# Antibody variants against an Allomuricauda monooxygenase family protein

Target, an antibiotic biosynthesis monooxygenase family protein (possibly a single domain): MHVVIYEFEVKTGVDNKFKEAWEKLTKAYLDHAGSYGSRLHKCHNRNYIAYAQWPSKESHAIARRKLTNKSRSLLDELRSTCSNVKILCQLEVLKDYLVHS

Starting antibody Fv: VH: EVQLQESGPSLVKPSQTLSLTCSVTGDSITNYNWSWIRKFPGNKLEYMGYIHSTGVTYYHPSLKSRISITRDTSKNQHYLQLSSVTTEDTATYYCANWALAYWGEGTLVTVSA VL: DIVLTQSPATLSVTPGDSVSLSCRASQSVSKLLHWYQQKSHESPRLLIKYASESLSGIPSRFSGSGSGTDFTLSINSVETEDFGMYFCQQRASLPRTFGGGTKLEIK

The two are predicted to dock like this:
Amino acid sequence: MHVVIYEFEVKTGVDNKFKEAWEKLTKAYLDHAGSYGSRLHKCHNRNYIAYAQWPSKESHAIARRKLTNKSRSLLDELRSTCSNVKILCQLEVLKDYLVHS
Amino acid sequence: EVQLQESGPSLVKPSQTLSLTCSVTGDSITNYNWSWIRKFPGNKLEYMGYIHSTGVTYYHPSLKSRISITRDTSKNQHYLQLSSVTTEDTATYYCANWALAYWGEGTLVTVSA
Amino acid sequence: DIVLTQSPATLSVTPGDSVSLSCRASQSVSKLLHWYQQKSHESPRLLIKYASESLSGIPSRFSGSGSGTDFTLSINSVETEDFGMYFCQQRASLPRTFGGGTKLEIK
């Protein structure tokens, strides 16, 4: 299982638009690209961090090509709410002790 | 319009391998990720597994020793194989896309001596 | 495995009645809960995705609600074509699992 960690620097005053766009895009990846899902987190420094799971590094690498034309506009919508978007790191899961409740 | 059709034998003997084909029309199978699902007598649905467009597979843990999902992109088909079947594998078998939004018509497979 | 418990098992109604079908998950599935309809001799049909999202071609009388462990499918003013089986399905954990179903039948 492959993991990608994203950081989003969101423009002032558009946090709700960002969260809505992120959710729509995440569902598009779940629907069309075989994503194993993602979790969005708020940092103390006003940035957002997403933890995204994928079947493999390759499945993530081709994910954008699996989106429809309508869903590609969601990428532009998301970017329009951000001053910066970057991948912090890419990870392989080794041990998993997460608790689900 | 993407269309899915299951095919294969409707009767399989115990201990044999159940083999089904999902034929896809209307688009290339490489543009989608594909699932197999079965419905037992009594309306119980079980998600059996999938194949990603990259070829990565996932199998239900209870089936992992007996199941194989493969594809042939030149024929635009993907396949289910379930080995060492018993009467408990009698079910209607469906192919579907990853999101389970497009389903085949289903094919009843009976496992009987 | 996440167990999805649907209730009631059978719901007998008259056309025009409004009904609610329940799905409870053994652990949180967030919003990753989907609803299917299956009529006799047909394949499952996706009605609601992500707990509450409507789909093109699905009548507006179908709606979904819930998050976490408790989910509801609502049908406002049941029509004769709505009779059949209804299943919930989760995608929050592998293996993906279905509920046992609710049969909606004419009273």

The site comprised helical residues K27, L30, D31, H32, E58, S59, I62 and K66, strand residue Y36, and loop residues A33–S35, P55, S56 and S101. Initially, light-chain CDR-L2 lay against target K27, L30 and D31, while heavy-chain CDR-H1 and CDR-H2 both reached target K66.

All structures and binding effects described here were computed, not measured. Residues are numbered sequentially along each chain. Each variant was built on and compared with the best design so far, called the template.

## Variant 1

Heavy-chain Y32F with light-chain L94F increased predicted affinity. In CDR-H1, F32 only grazed target K66, as the tyrosine had, and in CDR-L3, F94 took over the leucine's packing against target Y36. Light-chain R91 gained a hydrogen bond to the target L30 backbone, so the benefit may have been indirect. Both changes entered the template.

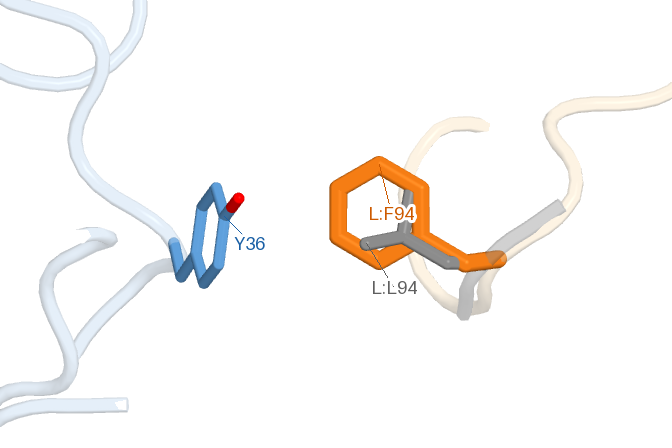
Light-chain L94F beside target Y36, with the old side chain in gray, the new one in orange and target residues in blue. Only one of the repeated predictions is pictured each time, with dashes for its possible hydrogen bonds; some don't hold up in repeat predictions, and the text doesn't count them.

## Variant 2

With heavy-chain T54V and light-chain S28Q, the design was predicted to bind more tightly. In CDR-H2, valine kept the threonine's contacts with target E58, S59 and I62, replacing a hydroxyl with a methyl that may better suit the isoleucine. In CDR-L1, the longer Q28 rested against target S101, which serine had hardly reached. Heavy-chain N33 also gained a hydrogen bond to target K66. Both changes were kept.

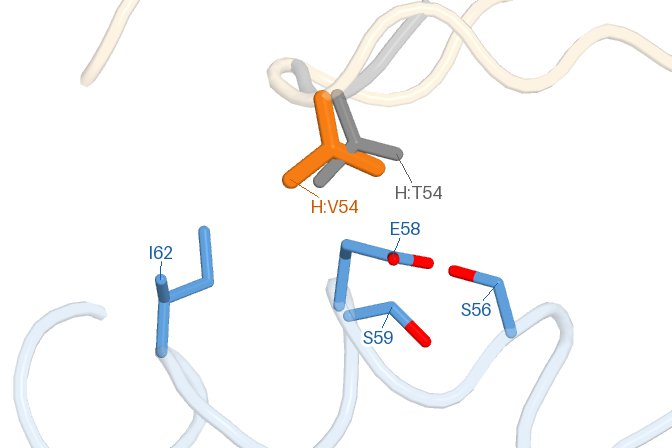
Heavy-chain T54V with target S56, E58, S59 and I62.

## Variant 3

The light-chain reversions Q28S and F94L left predicted affinity essentially unchanged. S28 drew back from target S101, L94 still packed against target Y36, and heavy-chain H52 picked up contact with target I62. The earlier gains therefore probably owed more to the heavy-chain changes. The template stayed as it was.

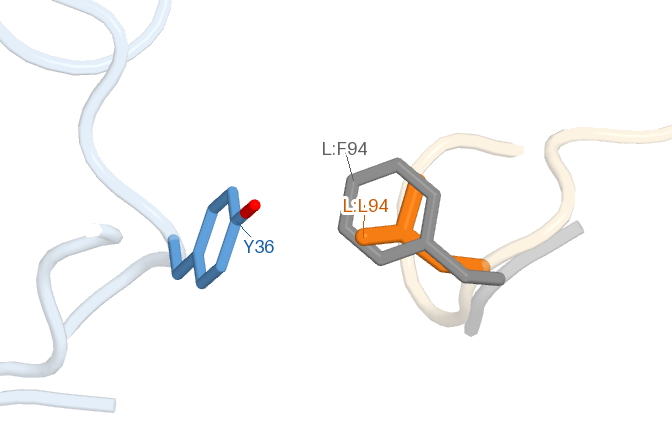
Light-chain F94L next to target Y36.

## Variant 4

Heavy-chain T30S and light-chain S30N, F94L and P95N together gave a predicted gain. Heavy-chain S30 preserved the backbone hydrogen bond to target K66, and L94 preserved the packing on target Y36. Light-chain positions 30 and 95 had no stable target contact before or after.

New contacts arose elsewhere: the heavy-chain N31 backbone bonded to target K66, heavy-chain V56 met target P55, and light-chain R91 packed against target L30. The loops may have settled more closely, although no single change could be credited. All four were carried forward.

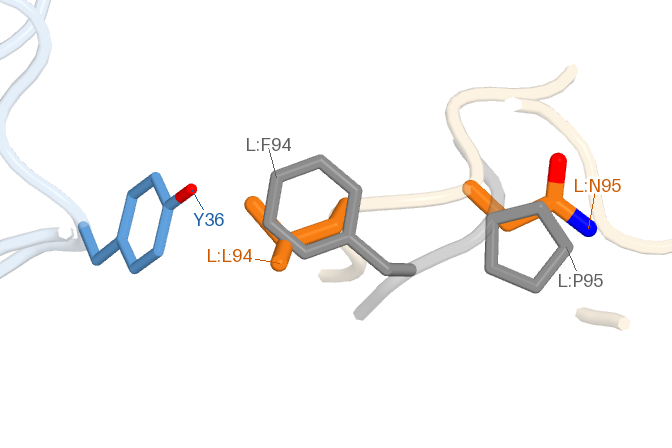
Light-chain F94L and P95N, shown with target Y36.

## Variant 5

Predicted affinity decreased with heavy-chain N33A and V54D. Alanine could not retain the side-chain hydrogen bond to target K66, and the backbone bonds from heavy-chain S30, N31 and F32 to that lysine also disappeared. D54 traded the valine's packing for a hydrogen bond to target S56, placing a negative charge near target E58. New contacts, including heavy-chain F32 against target H32, evidently did not compensate, and neither change was kept.

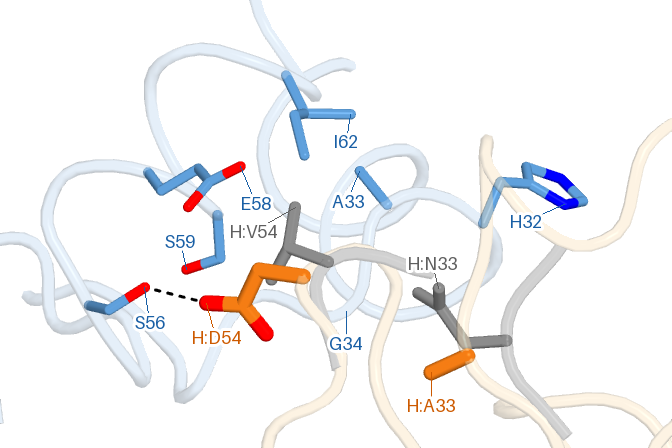
Heavy-chain V54D and N33A with target H32–G34, S56, E58, S59 and I62.

## Variant 6

A variant carrying heavy-chain S30D and S53W and light-chain Q28N and R91L ranked worse. W53 packed against target S59, I62 and K66 but gave up the serine's hydrogen bond to K66. Heavy-chain N31, F32 and N33 lost their bonds to that lysine too, although D30 kept its backbone bond.

L91 lost the arginine's salt bridge to target D31 and its hydrogen bond and packing with target L30. N28 gained a bond to the target S101 backbone. The polar losses on both chains plausibly outweighed the additions, and the template was retained.

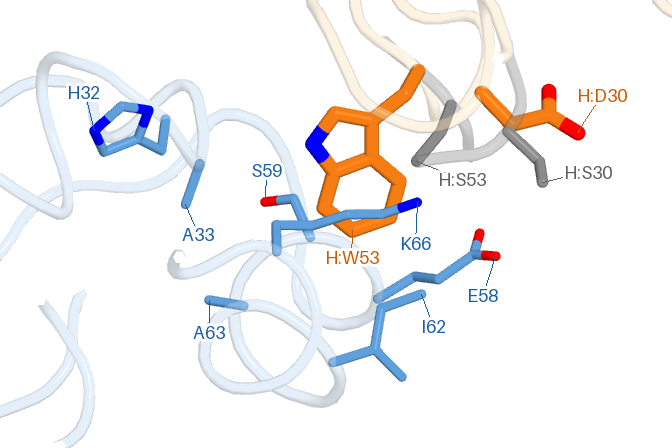
Heavy-chain S53W and S30D near target S59, I62, K66 and their neighbors.

## Variant 7

Combining heavy-chain F32Y, N33K and S53A with light-chain Y50E produced a large predicted loss. No reliable pose emerged, so only the former contacts were known. All three heavy-chain positions had hydrogen-bonded to target K66. Light-chain Y50 had packed against target K27, L30 and D31 while bonding to the K27 backbone and to D31. Like charges may have contributed, with K33 facing target K66 and E50 facing target D31. The variant was discarded.

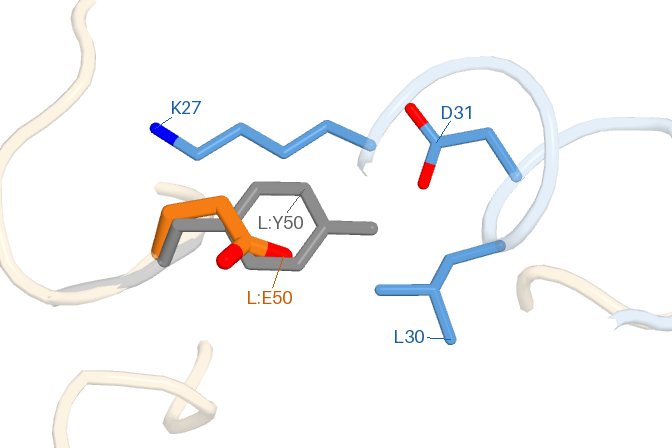
Light-chain Y50E, superimposed on the template's pose, with target K27, L30 and D31.

## Variant 8

Heavy-chain S53G with light-chain L94Y was predicted to bind much more weakly and was not adopted. Y94 still packed against target Y36, but G53 lacked the hydroxyl that had bonded to target K66. The heavy-chain S30 bond to K66 and V56 contact with target P55 were also lost. Glycine may have loosened CDR-H2, though the contacts did not fully explain so large a drop.

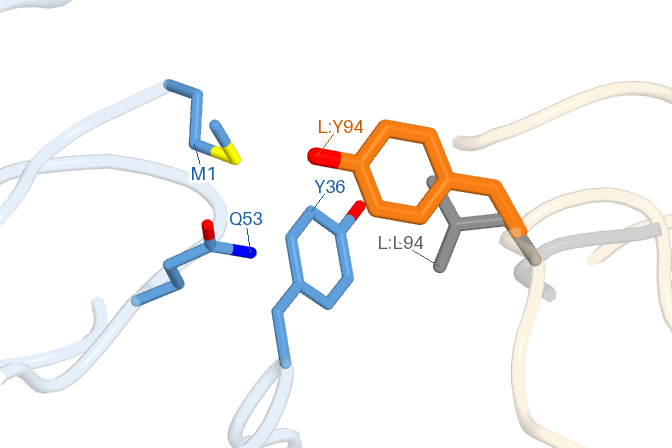
Light-chain L94Y among target M1, Y36 and Q53.

## Variant 9

Heavy-chain Y50K and light-chain K49R ranked about level with the template, which was retained. At its framework position, R49 preserved the salt bridge to target D31. K50 only brushed target Y36, where the tyrosine had both packed and hydrogen-bonded. Hydrogen bonds from heavy-chain N33 and W98 and light-chain Y50 were lost as well, while heavy-chain H52 gained contact with target G34. The contacts did not explain why these losses were tolerated.

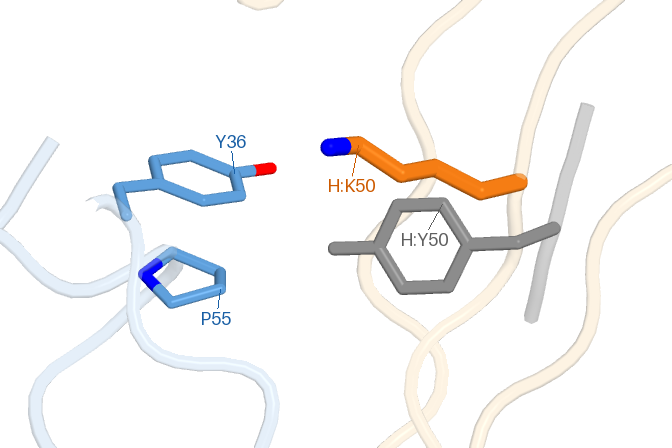
Heavy-chain Y50K with target Y36 and P55.

## Variant 10

Predicted affinity was lower with heavy-chain N33A, S53L and V54D plus light-chain Q28S. A33 and L53 could not hydrogen-bond to target K66, and the CDR-H1 backbone bonds to it vanished. L53 instead packed against target I62, while D54 left I62, bonded to target S56 and stayed against E58 and S59. Light-chain position 28 remained marginal. Extra heavy-chain H52 contacts with target G34 and P55 apparently could not replace the lysine network, and the changes were dropped.

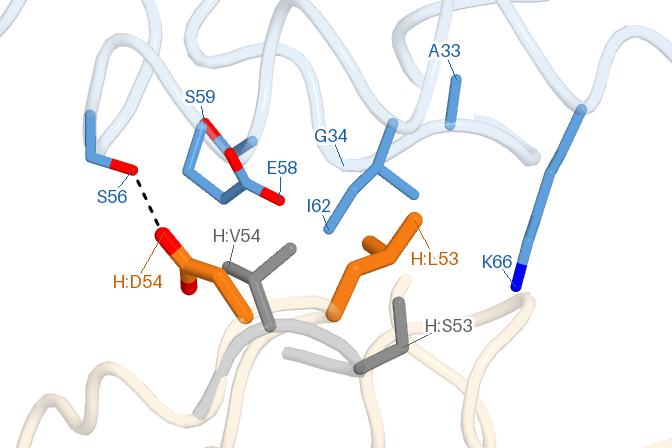
Heavy-chain V54D and S53L with target S56, E58, S59, I62, K66 and nearby residues.

## Variant 11

Pairing heavy-chain S53G with light-chain Y50I sharply decreased predicted affinity. The complex could not be modelled with confidence. The changes removed a hydroxyl that had held target K66 and a phenolic ring that had covered target K27, L30 and D31, probably weakening both ends of the interface. Neither was kept.

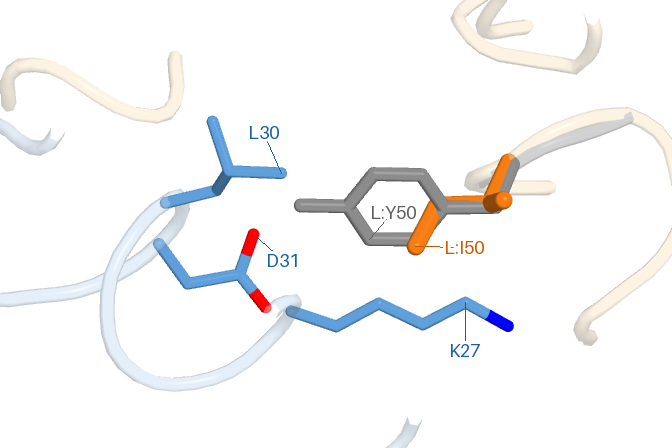
Light-chain Y50I, overlaid on the template's pose, with target K27, L30 and D31.

## Variant 12

Heavy-chain A99G and light-chain Y50N ranked far worse than the template. In CDR-H3, glycine lacked the methyl that had packed against target D31. N50 made only glancing contact with target K27 and D31, reproducing neither the tyrosine's packing nor its hydrogen bonds. Polarity alone seemed insufficient to cover this helix, and the pair was rejected.

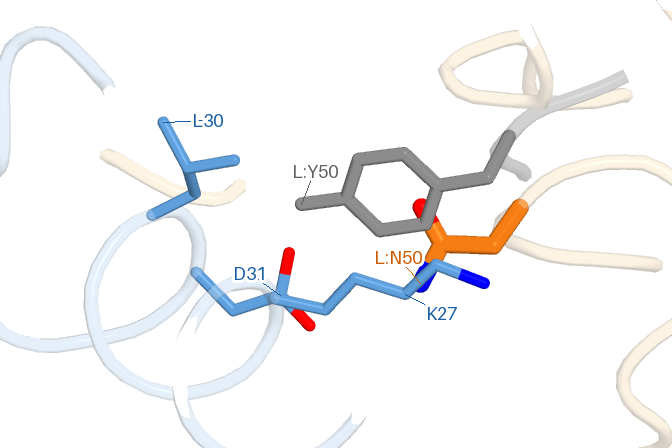
Light-chain Y50N facing target K27, L30 and D31.

## Variant 13

For heavy-chain N33E with light-chain Y50I, predicted affinity was much lower. E33 turned the hydrogen bond to target K66 into a salt bridge, but heavy-chain S30 and F32 lost their backbone bonds to it. I50 packed only against target K27, without the tyrosine's hydrogen bonds or its contacts with L30 and D31. A complementary charge was thus not enough to offset these losses, and the template stood.

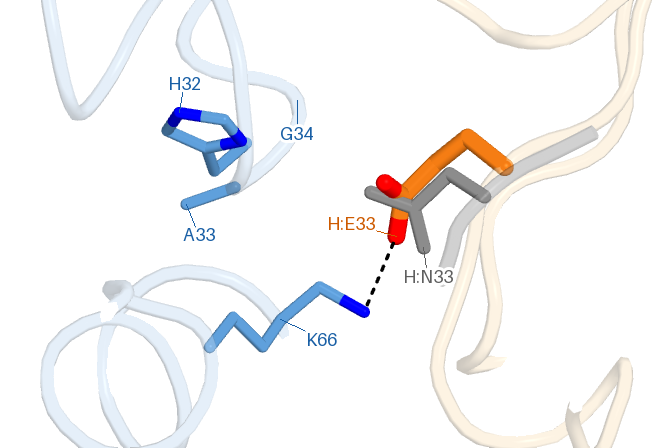
Heavy-chain N33E with target H32, A33, G34 and K66.

## Variant 14

Light-chain Y50T and E53S brought a large predicted loss and were not retained. No dependable pose was obtained. Threonine was probably too short to span target K27, L30 and D31 as tyrosine had, and serine could not replace the E53 salt bridge to K27. Every variant replacing light-chain Y50 had fared far worse, although each also carried other changes.

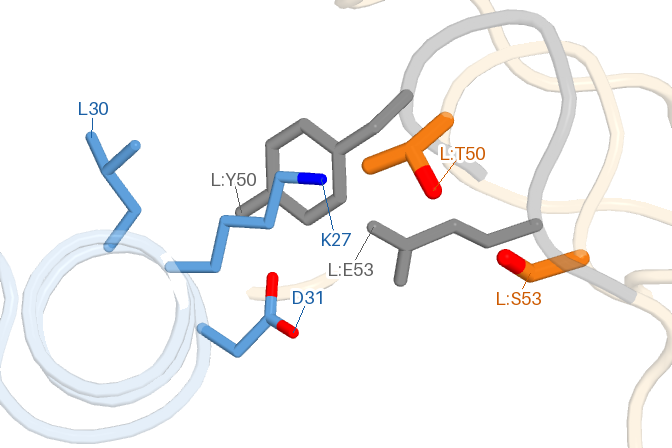
Light-chain Y50T and E53S, placed on the template's pose, with target K27, L30 and D31.

## Variant 15

The design with heavy-chain N33A and light-chain Q28S was predicted to bind more weakly. A33 lost its bond to target K66, as did the heavy-chain S30, N31 and F32 backbones, although F32 gained contact with target H32. Position 28 hardly reached target S101 with either residue, and Q28S had been part of the neutral variant 3. N33A was therefore the likelier cause, perhaps because asparagine helps arrange CDR-H1 around the lysine. The template was unchanged.

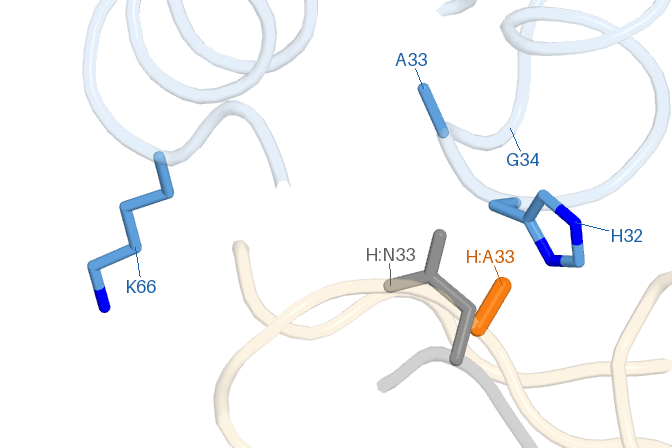
Heavy-chain N33A beside target H32, A33, G34 and K66.

## Variant 16

Predicted affinity fell steeply with heavy-chain H52K and light-chain R91Q. The pose was too uncertain to assign contacts. H52 had bonded to the target A33 backbone and packed against target S59, a fit that flexible lysine might not reproduce. R91 had engaged target L30 and formed a salt bridge with D31, which neutral glutamine could not do. Neither change was adopted.

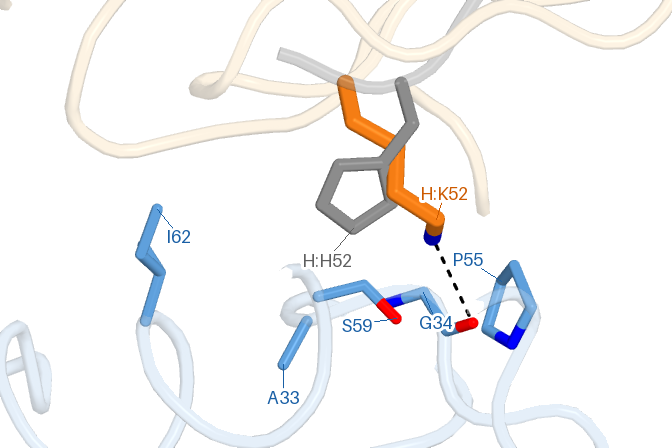
Heavy-chain H52K with target A33, G34, P55, S59 and I62.

## Final design and target preferences

Variant 4 was the best design overall, with a confidently modelled interface and much higher predicted affinity than the start. It carried heavy-chain T30S, Y32F and T54V and light-chain S28Q, S30N and P95N.

Final sequence: VH: EVQLQESGPSLVKPSQTLSLTCSVTGDSISNFNWSWIRKFPGNKLEYMGYIHSVGVTYYHPSLKSRISITRDTSKNQHYLQLSSVTTEDTATYYCANWALAYWGEGTLVTVSA VL: DIVLTQSPATLSVTPGDSVSLSCRASQQVNKLLHWYQQKSHESPRLLIKYASESLSGIPSRFSGSGSGTDFTLSINSVETEDFGMYFCQQRASLNRTFGGGTKLEIK

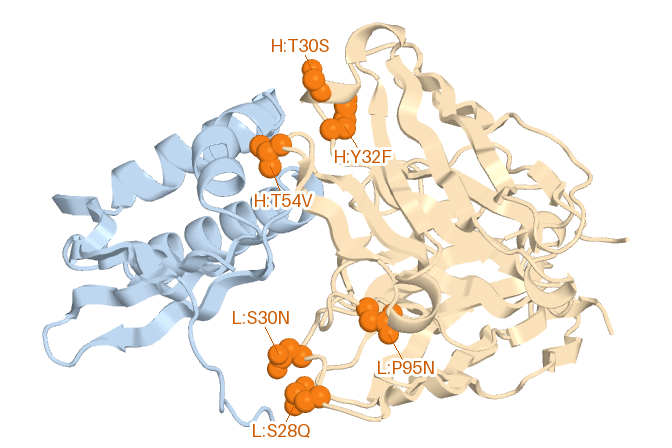
The final complex, with the target in pale blue, the antibody in pale orange and side chains differing from the start as orange spheres.

The predictions favored two main anchors. At target K27, L30 and D31, they favored an aromatic hydrogen-bonding residue, light-chain Y50, flanked by complementary charges: light-chain E53 for K27, and R91 and a basic residue at 49 for D31. At target K66, they favored neutral hydrogen-bond acceptors, supplied by the heavy-chain 30–32 backbone and the small polar side chains of N33 and S53.

Between the anchors, the best design used heavy-chain H52 against the target A33 backbone, V54 against I62, and W98 and A99 along L30–Y36. Leucine or phenylalanine served at light-chain 94, and light-chain 28 and heavy-chain 50 appeared more tolerant.

Although changes were always tested in combination, the predictions argued against replacing light-chain Y50 or R91, placing an acid at heavy-chain 54 beside target E58, or trading the hydrogen bonds around target K66 for glycine, alanine or hydrophobic bulk.